The target was ferrous iron transport protein A from Sphingobium: MSRAINLSTTPETVQALCVRHNVGISTLEALPEGGCRVVLLNMVGADMVRLKMKDKIIKGTVIRSGQYHARAAGIRPR

The starting binder was a nanobody (VHH): QVQLQESGGGLVQAGGSLRLSCAASGNILSGHPNGWYRQAPGKEREFVAAISRGDNTFYADSVKGRFTISRDNAKNTVYLQMNSLKPEDTAVYYCASGASDYWGQGTQVTVSS

A model of the two together, with the target as the first chain:
């Protein structure tokens, strides 16, 4: 299972949830078209966030903030 | 080196119960989320249950109501009580720590019909 999750909520909301449960975050990025991408330090943290925020999971491809600079080649990072 | 060690697996008939234990060789359970995963042959490892710092519990839909995760911080041990077992619960069960990317060795659970 991936430790990266795209969510239709704010980075602040995700950070608060992770602090409450002592879930470690590797990266947390606001998405240009709304929402955020979070990468958790481990699978337990990722699965807890996935369960708690299942109604907010973005299921399709997202545009990432780093993609603006890397997109000259037309390849989407994950 | 920190390790997690699962125990309590075995062969049980459908409808039966087992209690799995996960002991840590370090302070990687208390104050951190802990979880159980399982992997059946030819399938991906899947989430089963987790317990958070505040003892909030999280369960996969397939086990909710039948399995209970708990922990004993004094013994540095996490448990998975498995009731009303079904053949589809047959798998190797793994303990995981939310302190970092630590995994146990796994314990086999086989549920016969």
């Amino acid at each position: 299972m991936s430790r990266a999750i795209n969510l239709s909520t704010t980075p602040e909301t995700v950070q608060a949830l992770c602090v409450r449960h002592n879930v470690g975050i590797s990266t947390l990025e606001a998405l240009p078209e709304g929402g955020c991408r979070v990468v958790l330090l481990n699978m337990v943290g990722a699965d807890m966030v996935r369960l708690k925020m299942k109604d907010k999971i973005i299921k399709g491809t997202v545009i990432r903030s780093g993609q603006y600079h890397a997109r000259a080649a037309g390849i989407r990072p994950r | 080196q920190v390790q997690l060690q699962e125990s309590g697996g075995g062969l049980v008939q459908a409808g039966g119960s087992l209690r799995l234990s996960c002991a840590a060789s370090g302070n990687i359970l208390s104050g951190h989320p802990n979880g159980w995963y399982r992997q059946a042959p030819g399938k991906e490892r899947e989430f089963v249950a987790a317990i958070s710092r505040g003892d909030n519990t999280f369960y996969a839909d397939s086990v909710k109501g039948r399995f209970t995760i708990s922990r004993d911080n004094a013994k540095n041990t996490v448990y998975l009580q498995m009731n009303s077992l079904k053949p589809e619960d047959t798998a190797v069960y793994y303990c995981a720590s939310g302190a970092s990317d630590y995994w146990g060795q796994g314990t086999q659970v086989t549920v016969s019909s």

The site centred on a helical face of the target bearing Met43, Val44, Asp47, Met48 and Leu51, bordered by polar His21, Asn22 and Asn42. The nanobody's framework residues Tyr37, Phe47 and Trp103 lay against this face. CDR1 and CDR2 reached toward target His21, Asn22 and Met48, and CDR3 toward target Asn42. Numbering ran sequentially along each chain, with no antibody scheme. Nothing was measured in the laboratory: every structure and binding outcome was a prediction.

Trial 1 made H32N+F58Q+D101S. Binder His32 had hydrogen-bonded to target Asn22, Phe58 had rested on target His21 and Met48, and Asp101 on target Asn42. The variant was predicted to bind worse, so the starting design remained the incumbent. Asn32 kept the hydrogen bond, but Gln58 moved to target Leu51 and Ser101 only grazed the target. Lost packing at 58 or 101 was a plausible cause.

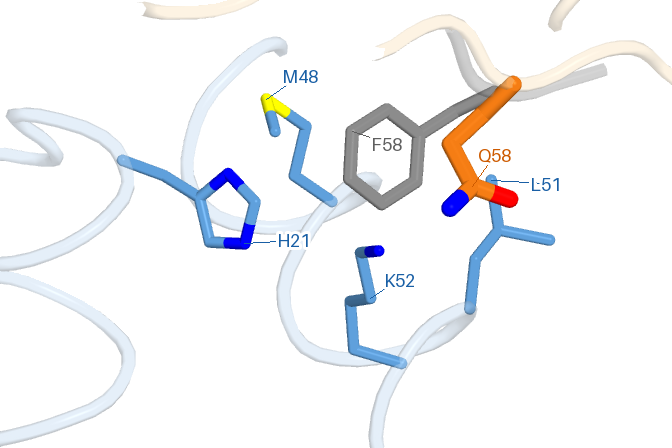
F58Q, with the old side chain gray, the new one orange, and target His21, Met48, Leu51 and Lys52 blue. Dashes in these pictures mark polar contacts in a single prediction; the text goes by what most predictions agree on, which may be fewer bonds.

Trial 2 made S52N+F58Y in CDR2. Ser52 had hydrogen-bonded to target His21, while Phe58 touched that histidine and target Met48. Predicted to bind better, this design became the incumbent. Asn52 bonded to the backbone of target His21 and leaned on Met48. Tyr58 kept the ring's contacts, reached target Lys52 and hydrogen-bonded to His21, although CDR1 lost some contact with target Asn22 and Met48. Tyrosine probably suited this partly polar patch by adding a hydroxyl without giving up the ring, but either substitution could have contributed.

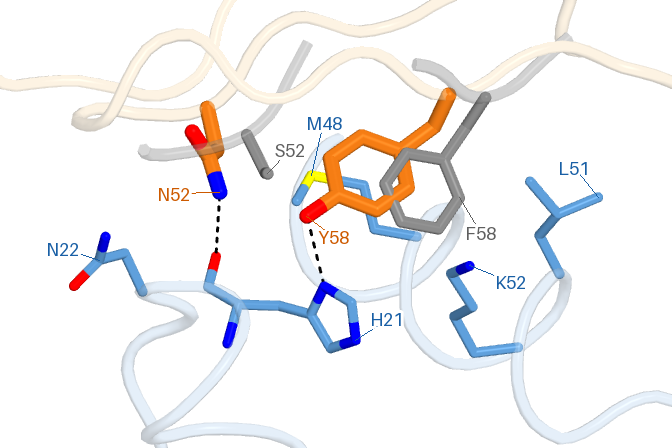
S52N+F58Y beside target His21, Asn22, Met48, Leu51 and Lys52.

Trial 3 made G35S+R53I. Gly35 in CDR1 had just brushed target Val44, and Arg53 in CDR2 had lain against target Asn22, bonding to its backbone. The pair was predicted to bind far worse and was dropped. No reliable complex emerged, leaving no new contacts to read. Crowding near target Val44 and loss of the arginine's contacts were both possible.

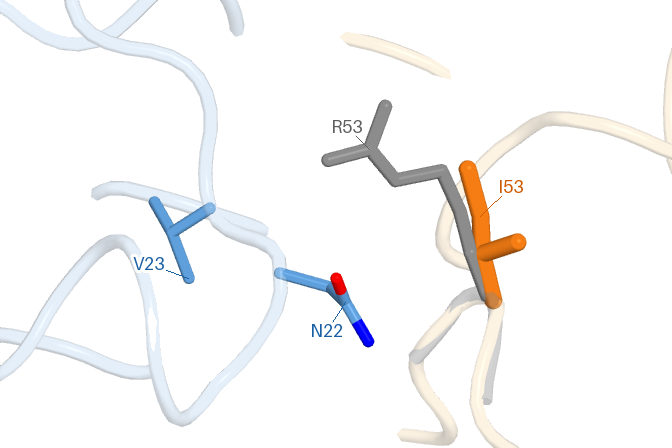
R53I laid onto the incumbent's pose, near target Asn22 and Val23.

Trial 4 made P33S+G98F. Pro33 in CDR1 had sat against target Val44, and Gly98 in CDR3 had skimmed target Asn42 and Val44. The incumbent stayed, as the variant was predicted to bind far worse and could not be placed with confidence. Serine removed a rigid nonpolar contact and phenylalanine put bulk where there had been no side chain; either might have upset the fit.

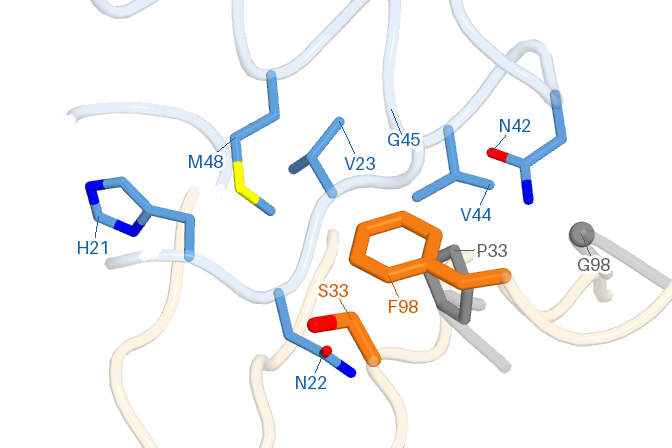
P33S+G98F with nearby target residues, including Asn22, Asn42, Val44 and Met48.

Trial 5 made G54N+Y59D in CDR2, where the old residues had made only glancing contact with target Asn22 and Leu51, respectively. The result was predicted to bind better, and both substitutions were carried forward. The new residues remained just as peripheral. Elsewhere, binder Tyr37 and Trp103 gained packing against target Met43, and binder Arg45 against target Met1, while Arg53 lost its bond to the backbone of target Asn22. The framework may have settled more snugly, but contacts at the substituted positions did not explain the gain.

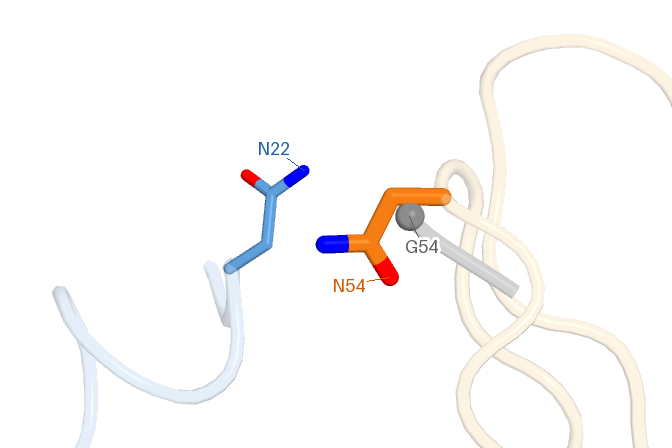
G54N beside target Asn22.

Trial 6 made G35N+D59Q, replacing binder residues at the fringes of target Val44 and Leu51. It was predicted to bind far worse and was discarded, with no dependable binding arrangement. Since serine at 35 had accompanied the same result, that position perhaps had little room for a side chain, though neither substitution was tested alone.

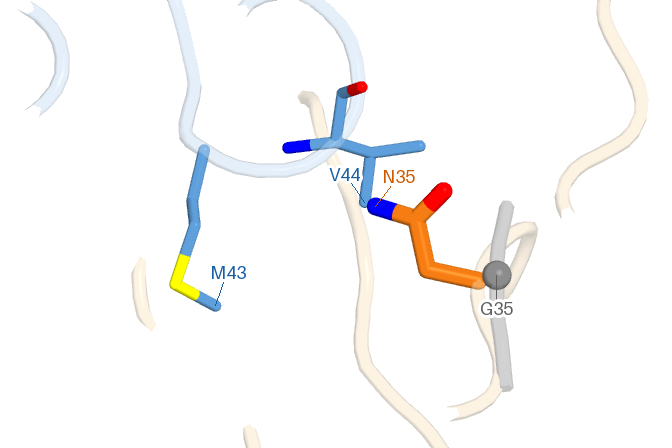
G35N laid onto the incumbent's pose, near target Met43 and Val44.

Trial 7 made N34M+N54H+Y58L. The binder's Asn34 and Asn54 had lightly touched target Val44 and Asn22, whereas Tyr58 had bonded to target His21 and covered His21, Met48 and Lys52. This combination was predicted to bind far worse than the incumbent. Met34 and His54 stayed marginal. Leu58 met target Met48, Leu51 and Lys52 but left His21, and binder Asn52 lost its bond to that residue's backbone. Hydrophobic contact alone apparently could not replace the hold on the histidine.

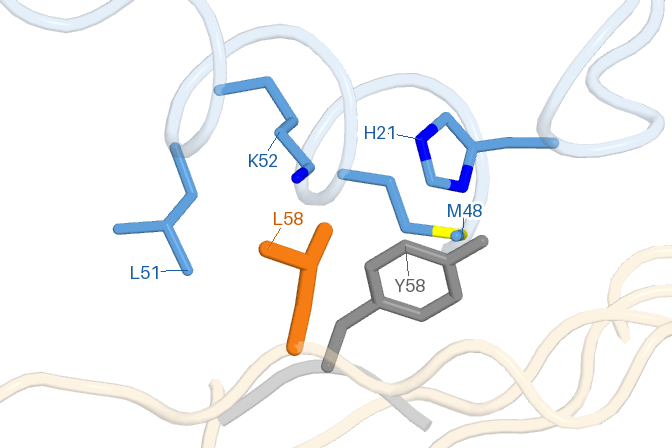
Y58L among target His21, Met48, Leu51 and Lys52.

Trial 8 made A50P+N52S+R53H in CDR2. Ala50 had touched target Met48, Asn52 had bonded to the backbone of target His21, and Arg53 to target Asn22. Predicted binding was far worse, and none was kept. Pro50 shifted to target Leu51, Ser52 scarcely reached the target, and His53 lay on target His21 while bonding to the backbone of Arg20. Binder Tyr58 lost its hold on His21. CDR1 regained bonds to target Asn22, but these seemingly did not offset the rearranged CDR2.

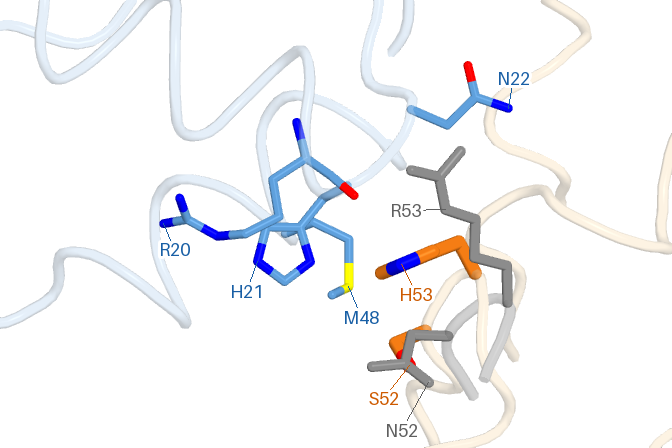
N52S+R53H near target Arg20, His21, Asn22 and Met48, with the old binder laid onto the new pose.

Trial 9 made R53I+A99S+S100N. Arg53 had packed against and bonded to target Asn22; Ala99 and Ser100 in CDR3 had no persistent target contact. The variant was predicted to bind better and took over as the incumbent. Ile53 only brushed target Asn22, and Ser99 and Asn100 still made no lasting contact. However, binder Asn52 gained a bond to the backbone of target Asn22, and Asp101 gained packing on target Met43 as Tyr37 lost it. The benefit was probably indirect. Arginine proved dispensable here, which cast more suspicion on G35S in trial 3.

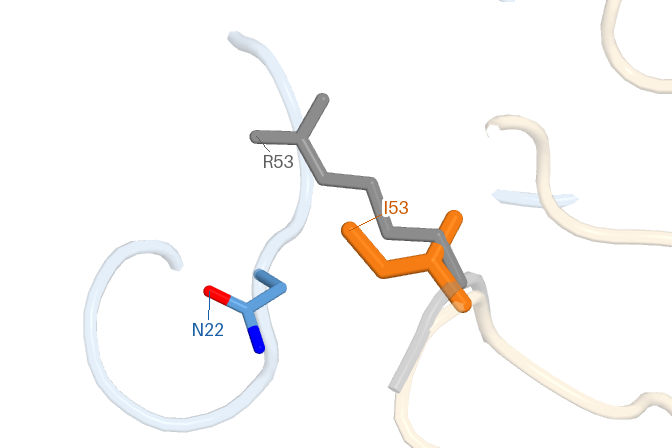
R53I beside target Asn22.

Trial 10 made Y58N+G98H. Tyr58 had spanned target His21, Met48 and Lys52, and Gly98 had lain at the edge of target Asn42 and Val44. Predicted to bind far worse, the variant was set aside. Its placement was too uncertain to assign contacts, but removing the ring at 58 and adding one at 98 were both plausible liabilities.

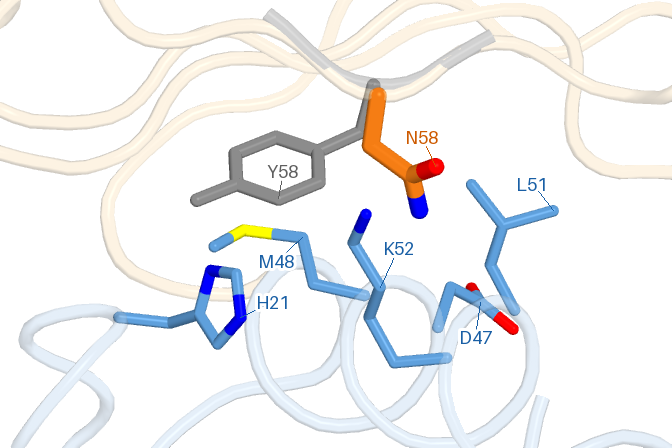
Y58N laid onto the incumbent's pose, near target His21, Asp47, Met48, Leu51 and Lys52.

Trial 11 made Y58H+G98Y, again replacing the tyrosine bonded to target His21 and the glycine near target Asn42. This too was predicted to bind far worse, with no trustworthy complex. Keeping an aromatic ring at 58 was not sufficient, at least alongside a large residue at 98.

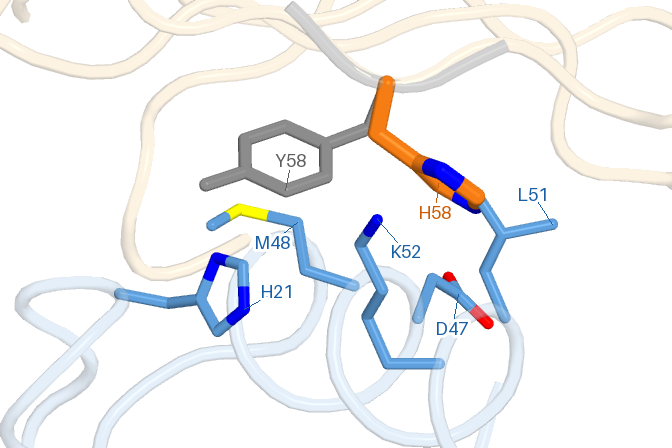
Y58H laid onto the incumbent's pose, near target His21, Asp47, Met48, Leu51 and Lys52.

Trial 12 made N34Q+G98F. Both old residues had grazed target Val44, and Gly98 also target Asn42. The incumbent held, the variant being predicted to bind far worse. Neither new side chain made substantial contact. Binder Asp101 lost its packing on target Asn42 and its bond to the Met43 backbone, and binder Asn52 lost its bond to target Asn22. With Tyr58 intact, this suggested that bulk at 98 could disturb CDR3, although N34Q might have shared the blame.

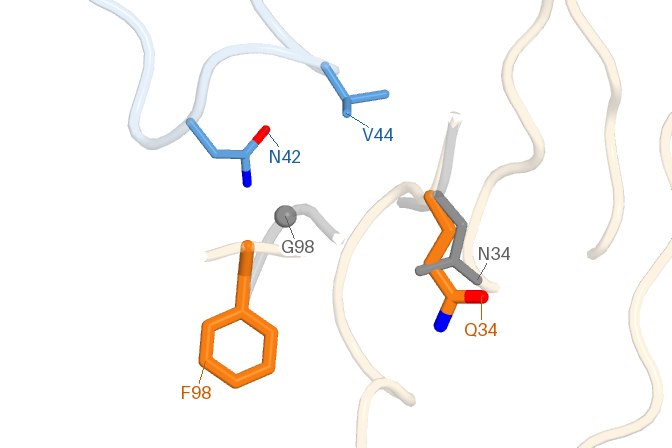
N34Q+G98F beside target Asn42 and Val44.

Trial 13 made G98S+D101E. Gly98 had hardly engaged the target, while Asp101 had nestled against target Asn42 and Met43 and bonded to the latter's backbone. The pair was predicted to bind worse and was not retained. Ser98 gained packing on target Asn42, but Glu101 had no stable contact, and binder Asn52 again lost its bond to target Asn22. Glutamate kept the charge, so its extra length may have spoiled the fit, or serine may have shifted the loop.

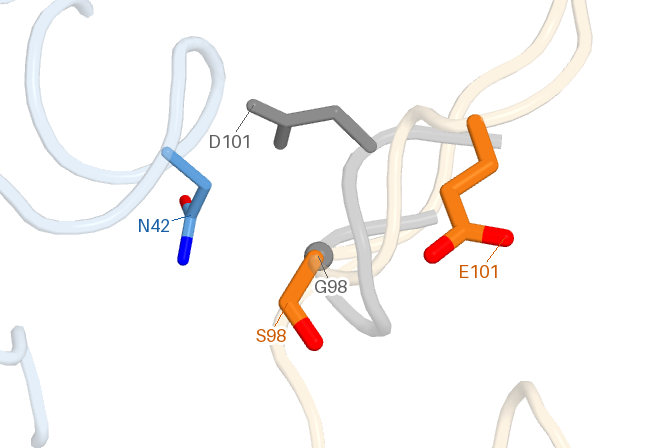
G98S+D101E near target Asn42, with the old binder laid onto the new pose.

Trial 14 made D59S+S97P. Binder Asp59 and Ser97 had been in faint contact with target Leu51 and Val44, respectively. Compared with the incumbent, it was predicted to bind worse. Ser59 stayed peripheral, Pro97 made no regular contact, and binder Asp101 lost its packing on target Asn42. Proline's constrained backbone possibly reshaped CDR3, though an effect at 59 could not be excluded.

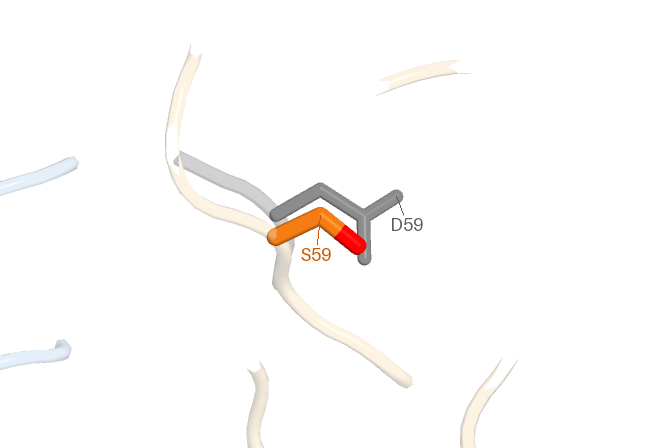
D59S, with no target residue close enough to be drawn.

Trial 15 made N54Y+Y58N. Asn54 had skirted target Asn22, and Tyr58 had held target His21, Met48 and Lys52. The variant was predicted to bind worse and was left behind. The binder shifted: Tyr54 lay on target His21 and bonded to the Arg20 backbone, Asn58 met target Leu51, and CDR1 bonded to target Asn22. Binder Asn52 lost its bonds to the target backbone, and Ala50 left target Met48. The new contacts may have compensated in part for those lost.

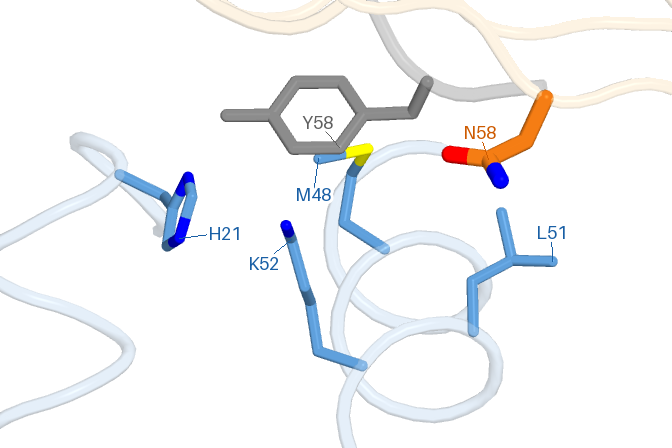
Y58N among target His21, Met48, Leu51 and Lys52.

Trial 16 made N54S+Y58H, replacing the same asparagine near target Asn22 and tyrosine on target His21. It was predicted to bind far worse. Ser54 remained marginal. His58 preserved packing on target His21, Met48 and Lys52 but lacked the hydrogen bond, and binder Asn52 lost its bond to target Asn22. This pointed to the reach of tyrosine's hydroxyl, though N54S was not ruled out.

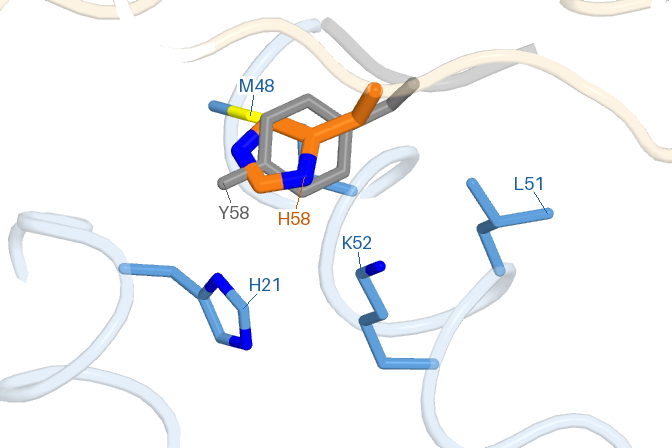
Y58H among target His21, Met48, Leu51 and Lys52.

The best design overall was the incumbent from trial 9, carrying S52N+R53I+G54N+F58Y+Y59D+A99S+S100N. It had a confidently modelled interface and was predicted to bind far better than the start.

Its sequence was: QVQLQESGGGLVQAGGSLRLSCAASGNILSGHPNGWYRQAPGKEREFVAAININDNTYDADSVKGRFTISRDNAKNTVYLQMNSLKPEDTAVYYCASGSNDYWGQGTQVTVSS

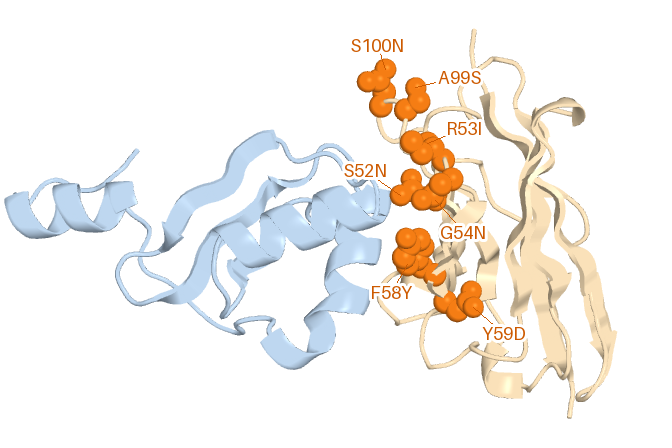
The final complex, with the target pale blue, the binder pale orange and side chains differing from the start as orange spheres.

The predictions favored a binder that covered the target's nonpolar helical face and hydrogen-bonded at its edges. In CDR2, that meant tyrosine at 58, packing over target His21, Met48 and Lys52 and bonding to His21; asparagine at 52, bonding to the backbone of target His21 and Asn22; and a small alanine at 50 against target Met48. In CDR3, it meant a short aspartate at 101 beside target Asn42 and Met43. Binder Pro33 covered target Val44. The framework, never varied, supplied Tyr37 and Phe47 at target Asp47, Trp103 at target Met43, and an Asp61 salt bridge to target Lys54. Peripheral binder positions 53, 54, 59, 99 and 100 accepted some change. Because substitutions always came in groups, the cautions remained inferences, but the predictions favored keeping glycine at 35 and 98 and avoiding bulky rings at 98, shorter residues at 58, replacements for Asp101, and prolines at 50 or 97.